Client: The target is small nuclear ribonucleoprotein E: MAARSGKVQKVMVQPINLIFRYLQNRSRIQIWLYEDITHRIEGYIIGFDEYMNVVLDEAEEVNMKTKNRNKVGRIMLKGDNITLIQSIG

The starting antibody Fv is: VH: QVQLQQSGPRLVRPSQTLSLTCAISGDSVSNPFYAWSWIRQSPSRGLEWLGRTFLAAIEGNKYAVSVESRITVNPDTSRNQFTLQLNSVTPEDTALYYCARGSYTVGLSLYLDYWGQGTLVTVSS VL: QSALTQPASVSGSPGQSITISCTGTSSDVISKNPVHWYQQHPDKAPKVLLYEDSKRPSGVSSRFSGSKSGNTASLTISGLQAEDQADYHCQSGKIFGNLVFGGGTKLTVL

A model of the two together, with the target as the first chain:
């Protein structure tokens, strides 16, 4: 992530309505983690709350350097640790 | 085409549990786009939201503060219905009870787009 | 959460326009949250009339309109007709919070 002084644009935290849309569409998504650029989490959103905490099912931890995948099943991610959520399809 | 059909007893004695059922056709109680609510209506208090089930909510069900110690709302996906249980009723729980589907989108605001026909429940000895 | 206040009754003659108010008693409930409106004829369940302040579901006449200013939402019925005689309820709230209804307004068509 490149940052510039002055008008630094932070990676956007996705609005709660987008999380809801991914849940409705059963989209497989990828989550970028706060201050961890090496790993991302993929999975299906099956639950959420107003603080953007999410429950993922069929989740995998992906090492972006090696491309290794580690199946982690059903997990909860705290909204504070989520930088970005996007569909991968 | 979505229809909510209510059933349950119309007379309940004080201190007993009030149980009502809302059967859904044209949609699914497990549909993550919708929440499923119970509301009651009385001349003295008007419309009063009691609680809802929402299968996508991490926290589970949400209940009105006024009844949260006595209420349970349960989804039943196998029968495509949801139920209300209100424990330890008193005559003040006499009301016309409705079930309703809650629709929401951006902003997570909730409005009730389909309602059951209503069940008048009297609590008396 | 704040209670929503509506007038207990309003009346009008056929062809007139009338307005029903819904005011939050304290806080930003009305100004920061959508308001929804329901029409309820005698012995029938409420039916959604307007959602998200002013949006009409399919099948609702354009005679019904909604607006919001400050802490007050308003339902306006133009071209009043006999079948508009009913109770009208405003409501606010979100899925992760409590829903709250106004006390209801009985509209009489003279």

Consultant: All structures and binding effects here are computed predictions, and none should be taken as an experimental finding.

Client: Numbering sequentially along the heavy chain (HC) and light chain (LC), the first trial is HC p.Ala35Ile in CDR-H1. The starting design has no reliable pose to show contacts. Does binding survive intact?

Consultant: No, it is predicted to weaken. The variant has no reliable pose either, so contacts cannot explain why.

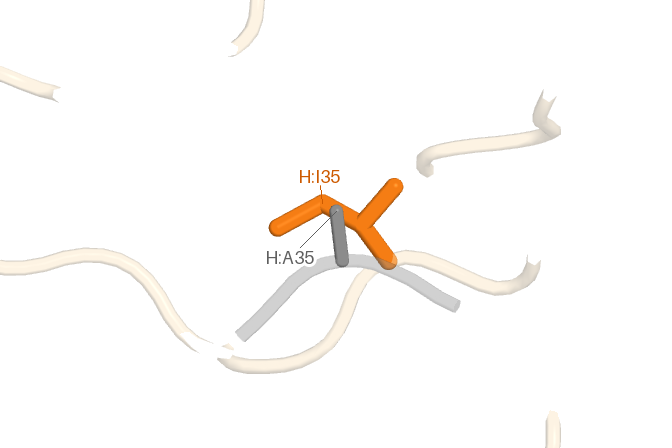
HC p.Ala35Ile is shown with the old side chain gray and the new one orange; target residues, blue in close-ups, are too distant to appear. In every panel, a dashed line is a polar contact in that particular model; a bond that most other predictions lack is treated as absent in the text.

Client: Next come HC p.Ile58Ala in CDR-H2 and LC p.Phe96Arg in CDR-L3, again without known contacts. Suppose I say they impair recognition. True?

Consultant: True, predicted recognition is impaired. Both remove hydrophobic bulk, but the pose stays uncertain and neither can be singled out.

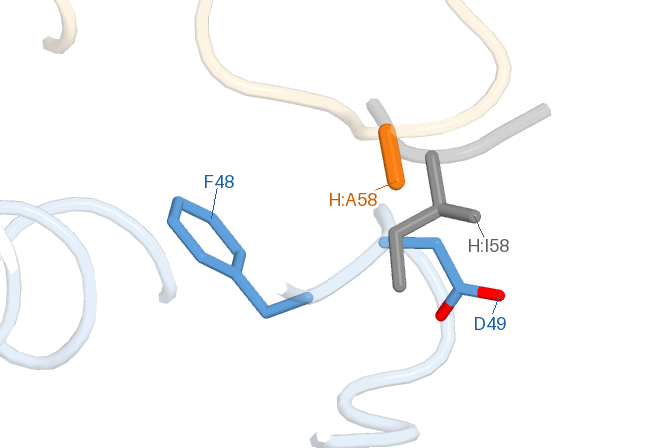
HC p.Ile58Ala appears near target Phe48 and Asp49, with the old binder laid onto the new pose.

Client: Do HC p.Val106Ser and p.Leu108Gly, in CDR-H3 of that same unplaced starting design, favour binding or disfavour it?

Consultant: They favour it in the prediction, and this variant becomes the incumbent. A pose emerges in which both new residues brush target Asn17. Smaller, less greasy residues may suit that polar helix position, though their separate effects are unknown.

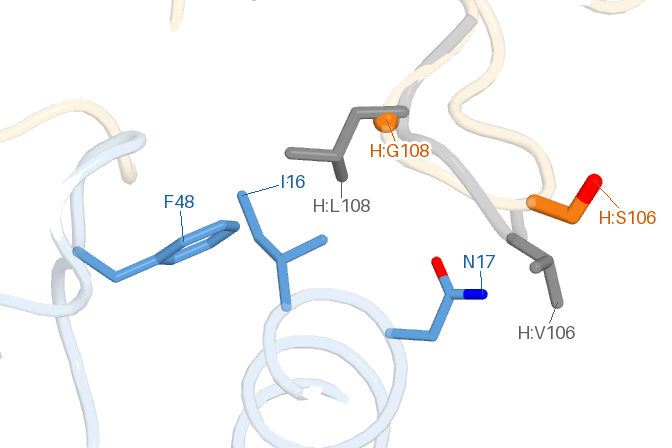
HC p.Val106Ser and p.Leu108Gly are shown with target Ile16, Asn17 and Phe48.

Client: LC p.Lys32Tyr changes a CDR-L1 residue with no consistent target contact. Does it outperform the incumbent?

Consultant: No, they are predicted to perform alike, and the swap is dropped. The tyrosine finds no lasting contact either. A hydrogen bond appears between the HC Gly108 backbone and target Asn17, without evident benefit.

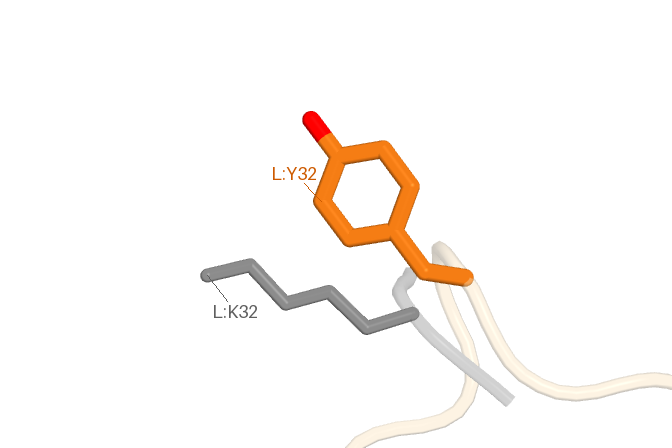
LC p.Lys32Tyr is shown with no target residue near enough to draw.

Client: HC Phe54, in CDR-H2, grazes target Phe20 and Phe48. Does binding survive HC p.Phe54Leu intact?

Consultant: No, modelled binding weakens, and the pose becomes uncertain. Leucine is still hydrophobic, so the flat ring may be what suits those two aromatic neighbours.

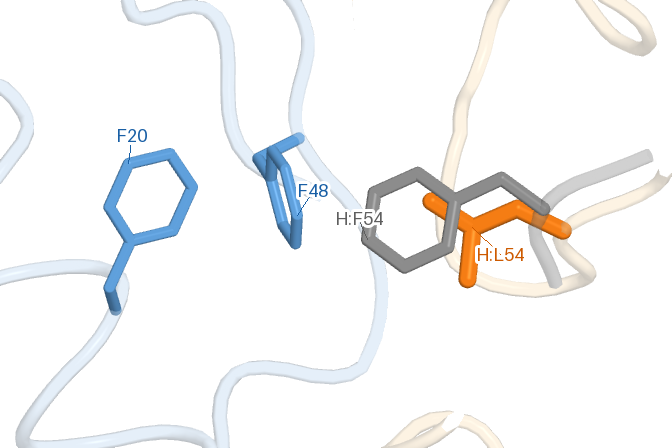
HC p.Phe54Leu is shown beside target Phe20 and Phe48.

Client: HC Ala56 rests against target Phe48, their backbones hydrogen-bonded, while HC Gly108 skims target Asn17. Is it true that HC p.Ala56Ser with p.Gly108Arg would impair recognition?

Consultant: True, as predicted here, and no dependable pose remains. Serine may be too polar for that patch, or arginine too bulky for the loop; this trial cannot separate them.

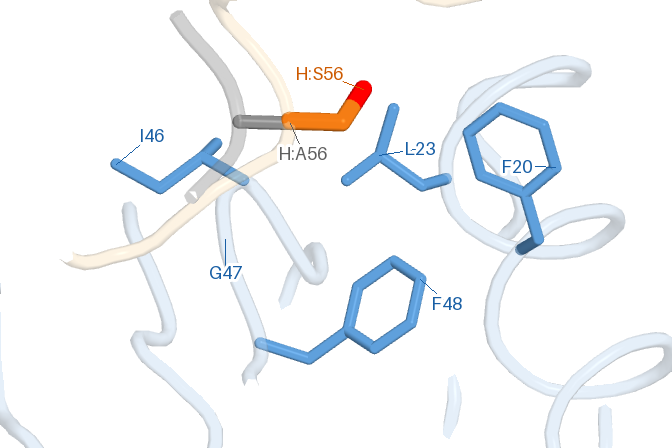
HC p.Ala56Ser is shown among target Phe20, Leu23, Ile46, Gly47 and Phe48.

Client: Take HC p.Ile58Pro with p.Ser106Val. HC Ile58 contacts target Gly47 to Asp49, Asn53 to Val55 and Met76, and hydrogen-bonds backbone to backbone with target Phe48. HC Ser106 brushes target Asn17. Is binding favoured or disfavoured?

Consultant: Strongly disfavoured, by prediction, with no settled pose. Proline lacks an amide hydrogen and constrains the backbone, so it could disrupt pairing with the target strand, although the valine may contribute.

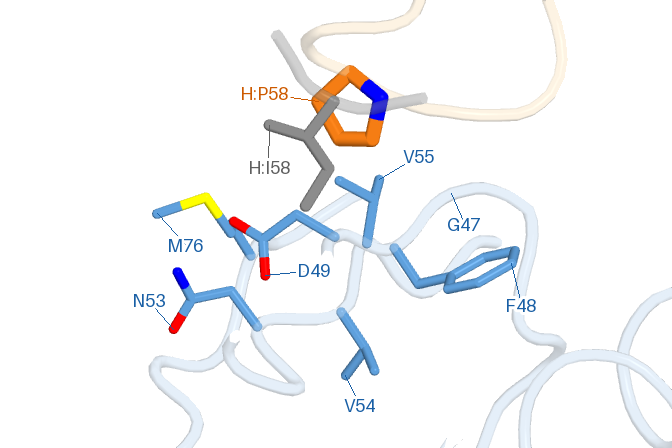
HC p.Ile58Pro is laid onto the earlier design's pose, near target Phe48, Asp49, Asn53 and Val55.

Client: HC Phe33 lies against target Leu23 and Gln24, and LC Phe96 against target Phe48, Asp49 and Glu50. Does HC p.Phe33Gln with LC p.Phe96Tyr outperform the incumbent?

Consultant: No, it is predicted to underperform by a wide margin and cannot be placed reliably. Both swaps add polarity where a plain ring packs, which may be the cost.

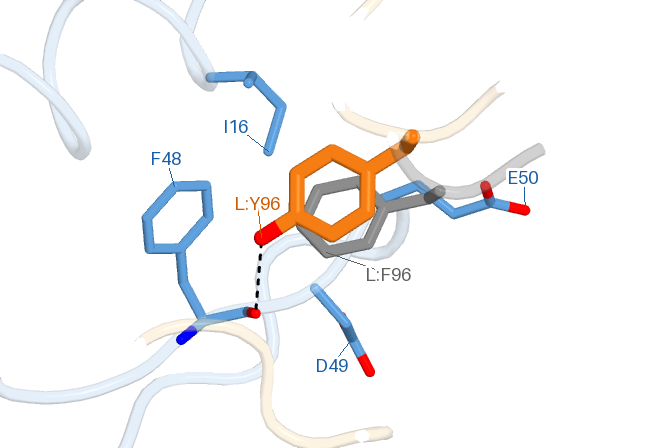
LC p.Phe96Tyr is shown with target Ile16, Phe48, Asp49 and Glu50.

Client: HC Pro32 touches target Leu23, while LC Ile30 has no stable contact. Does binding survive HC p.Pro32Leu with LC p.Ile30Leu?

Consultant: Yes, and it is predicted to improve, so both enter the incumbent. HC Leu32 meets target Ile46, and the HC Gly108 backbone gains a hydrogen bond to target Asn17. LC Leu30 has no steady partner. Hydrophobic packing on the strand is a plausible reason, but neither swap is tested alone.

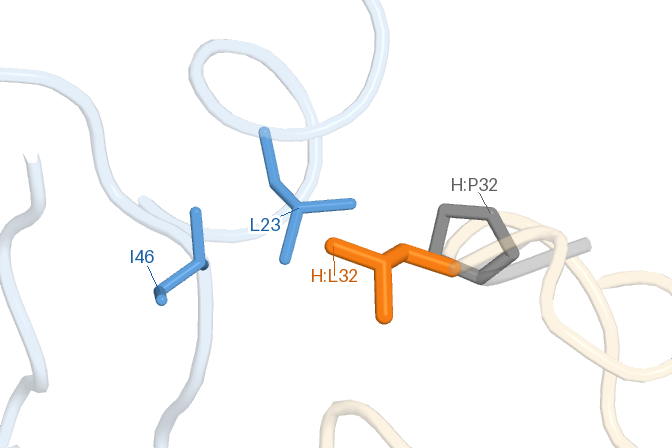
HC p.Pro32Leu is shown with target Leu23 and Ile46.

Client: Now HC p.Leu32Arg and p.Ile58Phe, replacing the contact with target Ile46 and the broad contact around target Phe48. They would impair recognition: true?

Consultant: True, computed recognition suffers greatly, and the pose is unresolved. A charge beside target Ile46 or an oversized ring against the strands could each be responsible.

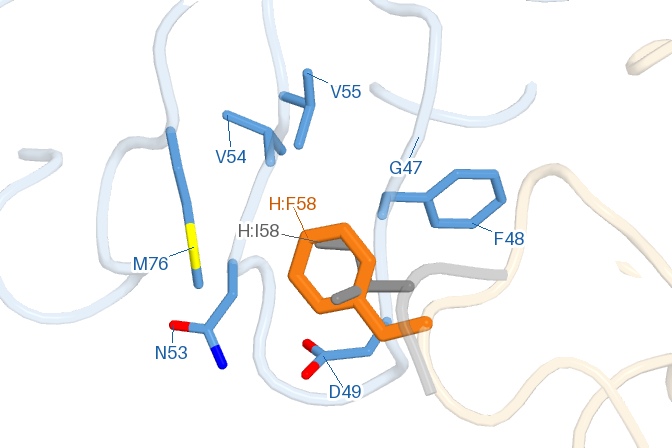
HC p.Ile58Phe is shown with target residues including Phe48, Asn53, Val55 and Met76.

Client: Does HC p.Ile58Tyr alone, at that same contact around target Phe48, favour binding or disfavour it?

Consultant: It heavily disfavours predicted binding, leaving no trustworthy pose. The site seems to fit a compact aliphatic side chain better than a long, rigid ring.

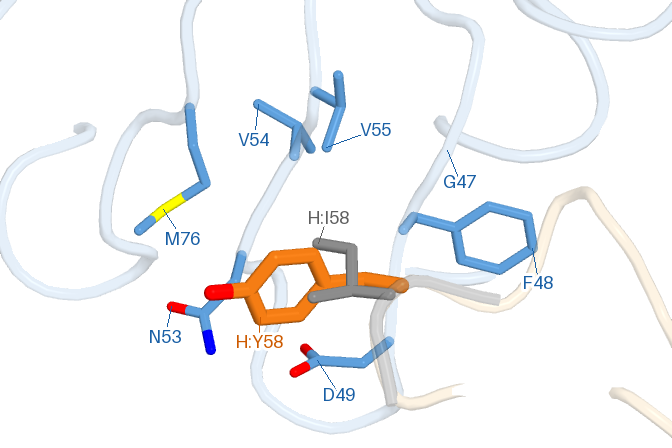
HC p.Ile58Tyr is shown against target Gly47 to Asp49, Asn53 to Val55 and Met76.

Client: HC Ala56 sits on target Phe48, and HC Tyr104, in CDR-H3, on target Phe20. Does HC p.Ala56Leu with p.Tyr104Leu outperform the incumbent?

Consultant: No, it is expected to underperform. HC Leu56 keeps the backbone bond and adds target Leu23, Ile46 and Gly47, while HC Leu104 still meets target Phe20. However, HC Leu32 loses target Ile46, HC Ile58 loses target Val54, and HC Gly108 loses its hydrogen bond. HC Leu56 may displace its neighbours, or the missing ring may matter.

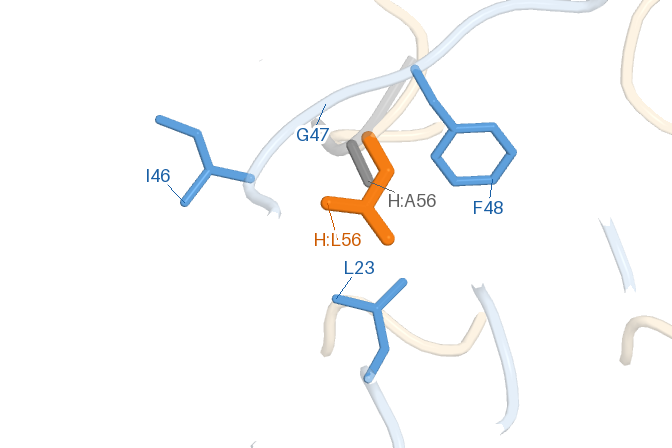
HC p.Ala56Leu is shown with target Leu23, Ile46, Gly47 and Phe48.

Client: HC Leu32 leans on target Ile46, and HC Ser106 just reaches target Asn17. Does binding come through HC p.Leu32Thr and p.Ser106Val intact?

Consultant: No, it weakens in the model. HC Thr32 touches target Leu23 and hydrogen-bonds to target Gln24, and HC Val106 presses on target Asn17. Those gains apparently fail to repay losing the target Ile46 contact, the HC Gly108 hydrogen bond and HC Phe33's contact with target Leu23.

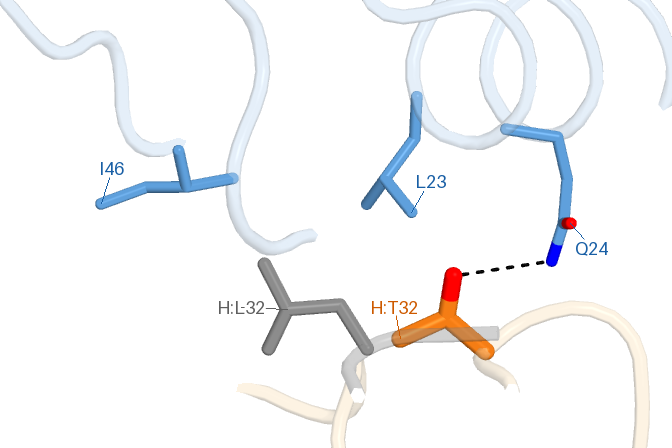
HC p.Leu32Thr is shown with target Leu23, Gln24 and Ile46.

Client: LC p.Phe96Tyr now comes alone, at the ring lying along target Phe48, Asp49 and Glu50. Is it true that recognition would be impaired?

Consultant: True, and the predicted loss is large, with no clear pose left. One added hydroxyl is enough, perhaps because it lacks room or is buried without a suitable partner. The effect of the earlier HC p.Phe33Gln therefore remains unknown.

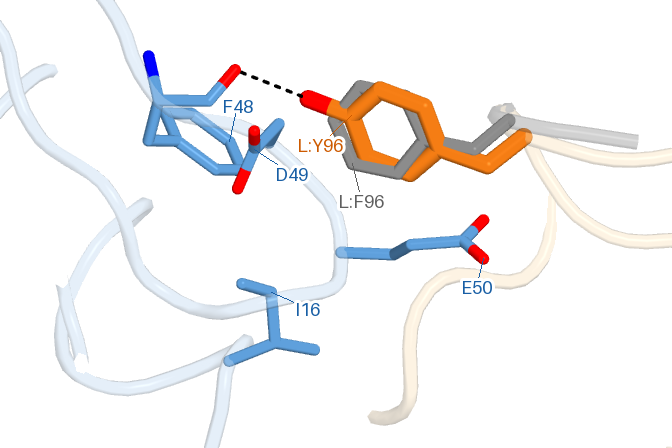
LC p.Phe96Tyr appears beside target Ile16, Phe48, Asp49 and Glu50.

Client: HC p.Ile58Leu and p.Tyr104Phe alter the residues on the target's strands and its Phe20, respectively. Do they favour binding or disfavour it?

Consultant: They disfavour modelled binding. HC Phe104 stays on target Phe20, and HC Leu58 keeps the backbone bond but loses target Val54 and Met76. HC Leu32, Phe33 and Ala56 also lose packing. Different branching may shift the loops, though the leucine's effect is not isolated.

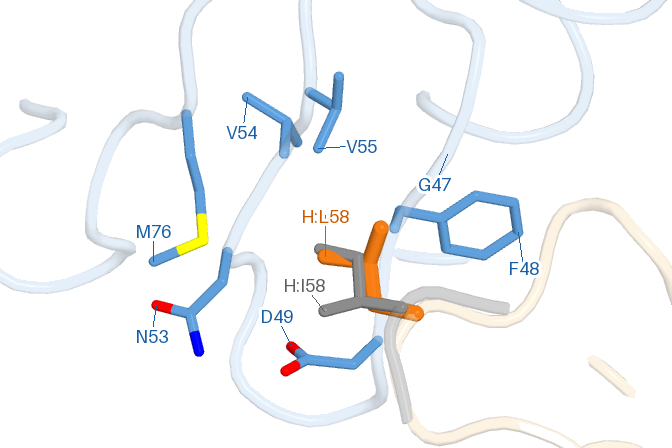
HC p.Ile58Leu is shown with target residues including Phe48, Val54, Val55 and Met76.

Client: Does HC p.Ile58Phe by itself, replacing the isoleucine paired with target Phe48, outperform the incumbent?

Consultant: No, its predicted binding falls far short, and its placement is uncertain. Since tyrosine fares similarly, ring bulk is a likelier problem here than the hydroxyl.

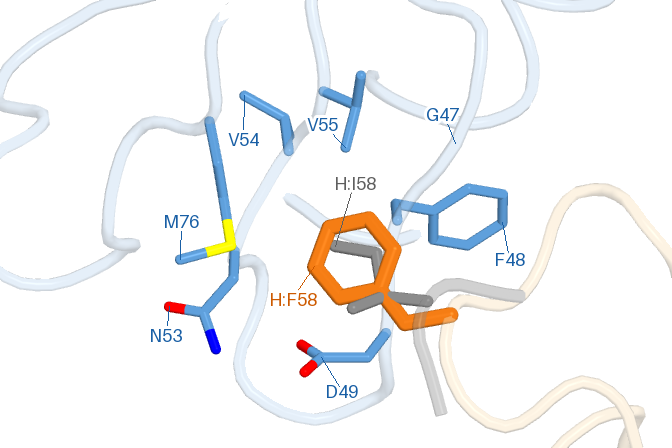
HC p.Ile58Phe appears against target Gly47 to Asp49, Asn53 to Val55 and Met76.

Client: HC Tyr104 rests on target Phe20. Does binding survive HC p.Tyr104Phe alone?

Consultant: Not intact; it is computed to weaken. The ring still meets target Phe20, so contacts do not explain the loss. A polar group may be useful here.

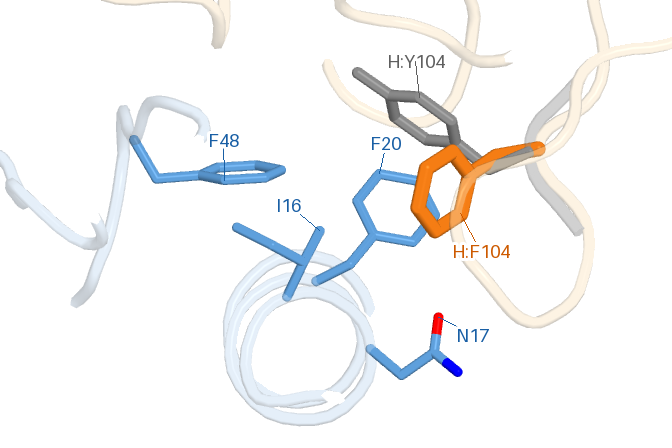
HC p.Tyr104Phe is shown with target Ile16, Asn17, Phe20 and Phe48.

Client: HC p.Tyr104His replaces that same tyrosine on target Phe20. It would impair recognition: true?

Consultant: Not true; predicted recognition improves greatly, and the swap is kept. HC His104 contacts both target Asn17 and Phe20. HC Phe33 and Phe54 also settle against target Phe20, and HC Leu32 adds target Leu23. Meanwhile HC Phe33 leaves target Leu23, and HC Ile58 gives up target Val54 and Met76. A smaller ring that retains polarity may suit the asparagine and let the loops close around the helix.

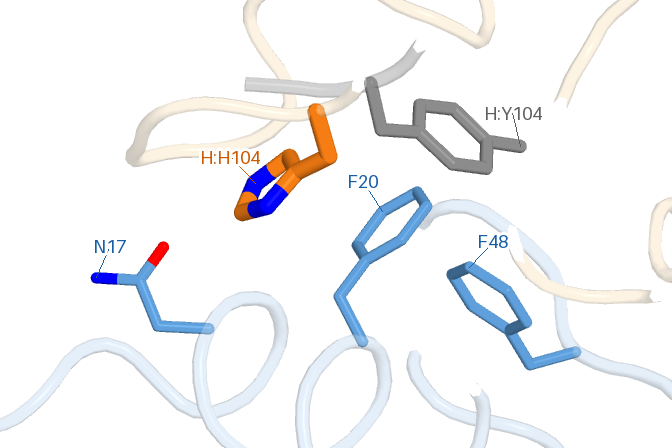
HC p.Tyr104His is shown with target Asn17, Phe20 and Phe48.

Client: Which design is best overall?

Consultant: The one carrying HC p.Pro32Leu, p.Tyr104His, p.Val106Ser and p.Leu108Gly, plus LC p.Ile30Leu. It has a confidently modelled interface and is predicted to bind far better than the start: VH: QVQLQQSGPRLVRPSQTLSLTCAISGDSVSNLFYAWSWIRQSPSRGLEWLGRTFLAAIEGNKYAVSVESRITVNPDTSRNQFTLQLNSVTPEDTALYYCARGSHTSGGSLYLDYWGQGTLVTVSS VL: QSALTQPASVSGSPGQSITISCTGTSSDVLSKNPVHWYQQHPDKAPKVLLYEDSKRPSGVSSRFSGSKSGNTASLTISGLQAEDQADYHCQSGKIFGNLVFGGGTKLTVL

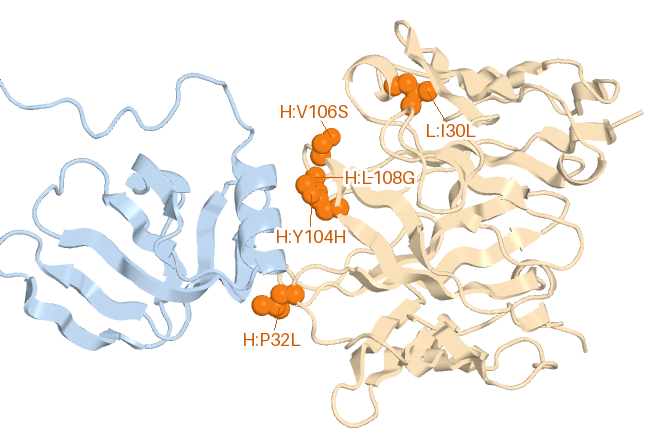
The whole final complex shows the target in pale blue and the binder in pale orange, with side chains changed from the start as orange spheres.

Client: What does this target want from a binder?

Consultant: Along its strand, the predictions favour backbone pairing with target Phe48 through a small HC Ala56 and a branched, aliphatic HC Ile58, with the unmodified ring of LC Phe96 alongside. Hydrophobic HC Leu32 bridges target Ile46 and Leu23.

On the helix, they favour surrounding target Phe20 with HC Phe33, HC Phe54, LC Ile95 and the small polar ring of HC His104. Small residues at HC 106 and 108 are favoured as a pair, flanking the backbone hydrogen bond from HC Gly107 to target Asn17. HC Glu59 sits near the like charge of target Glu50, but no trial tests it.

The predictions argue against aromatic rings at HC 58, tyrosine at LC 96, leucine at HC 54 and phenylalanine at HC 104. Proline at HC 58, polar residues at HC 32 and replacements for HC Ala56 also look unfavourable, though that evidence comes only from paired swaps.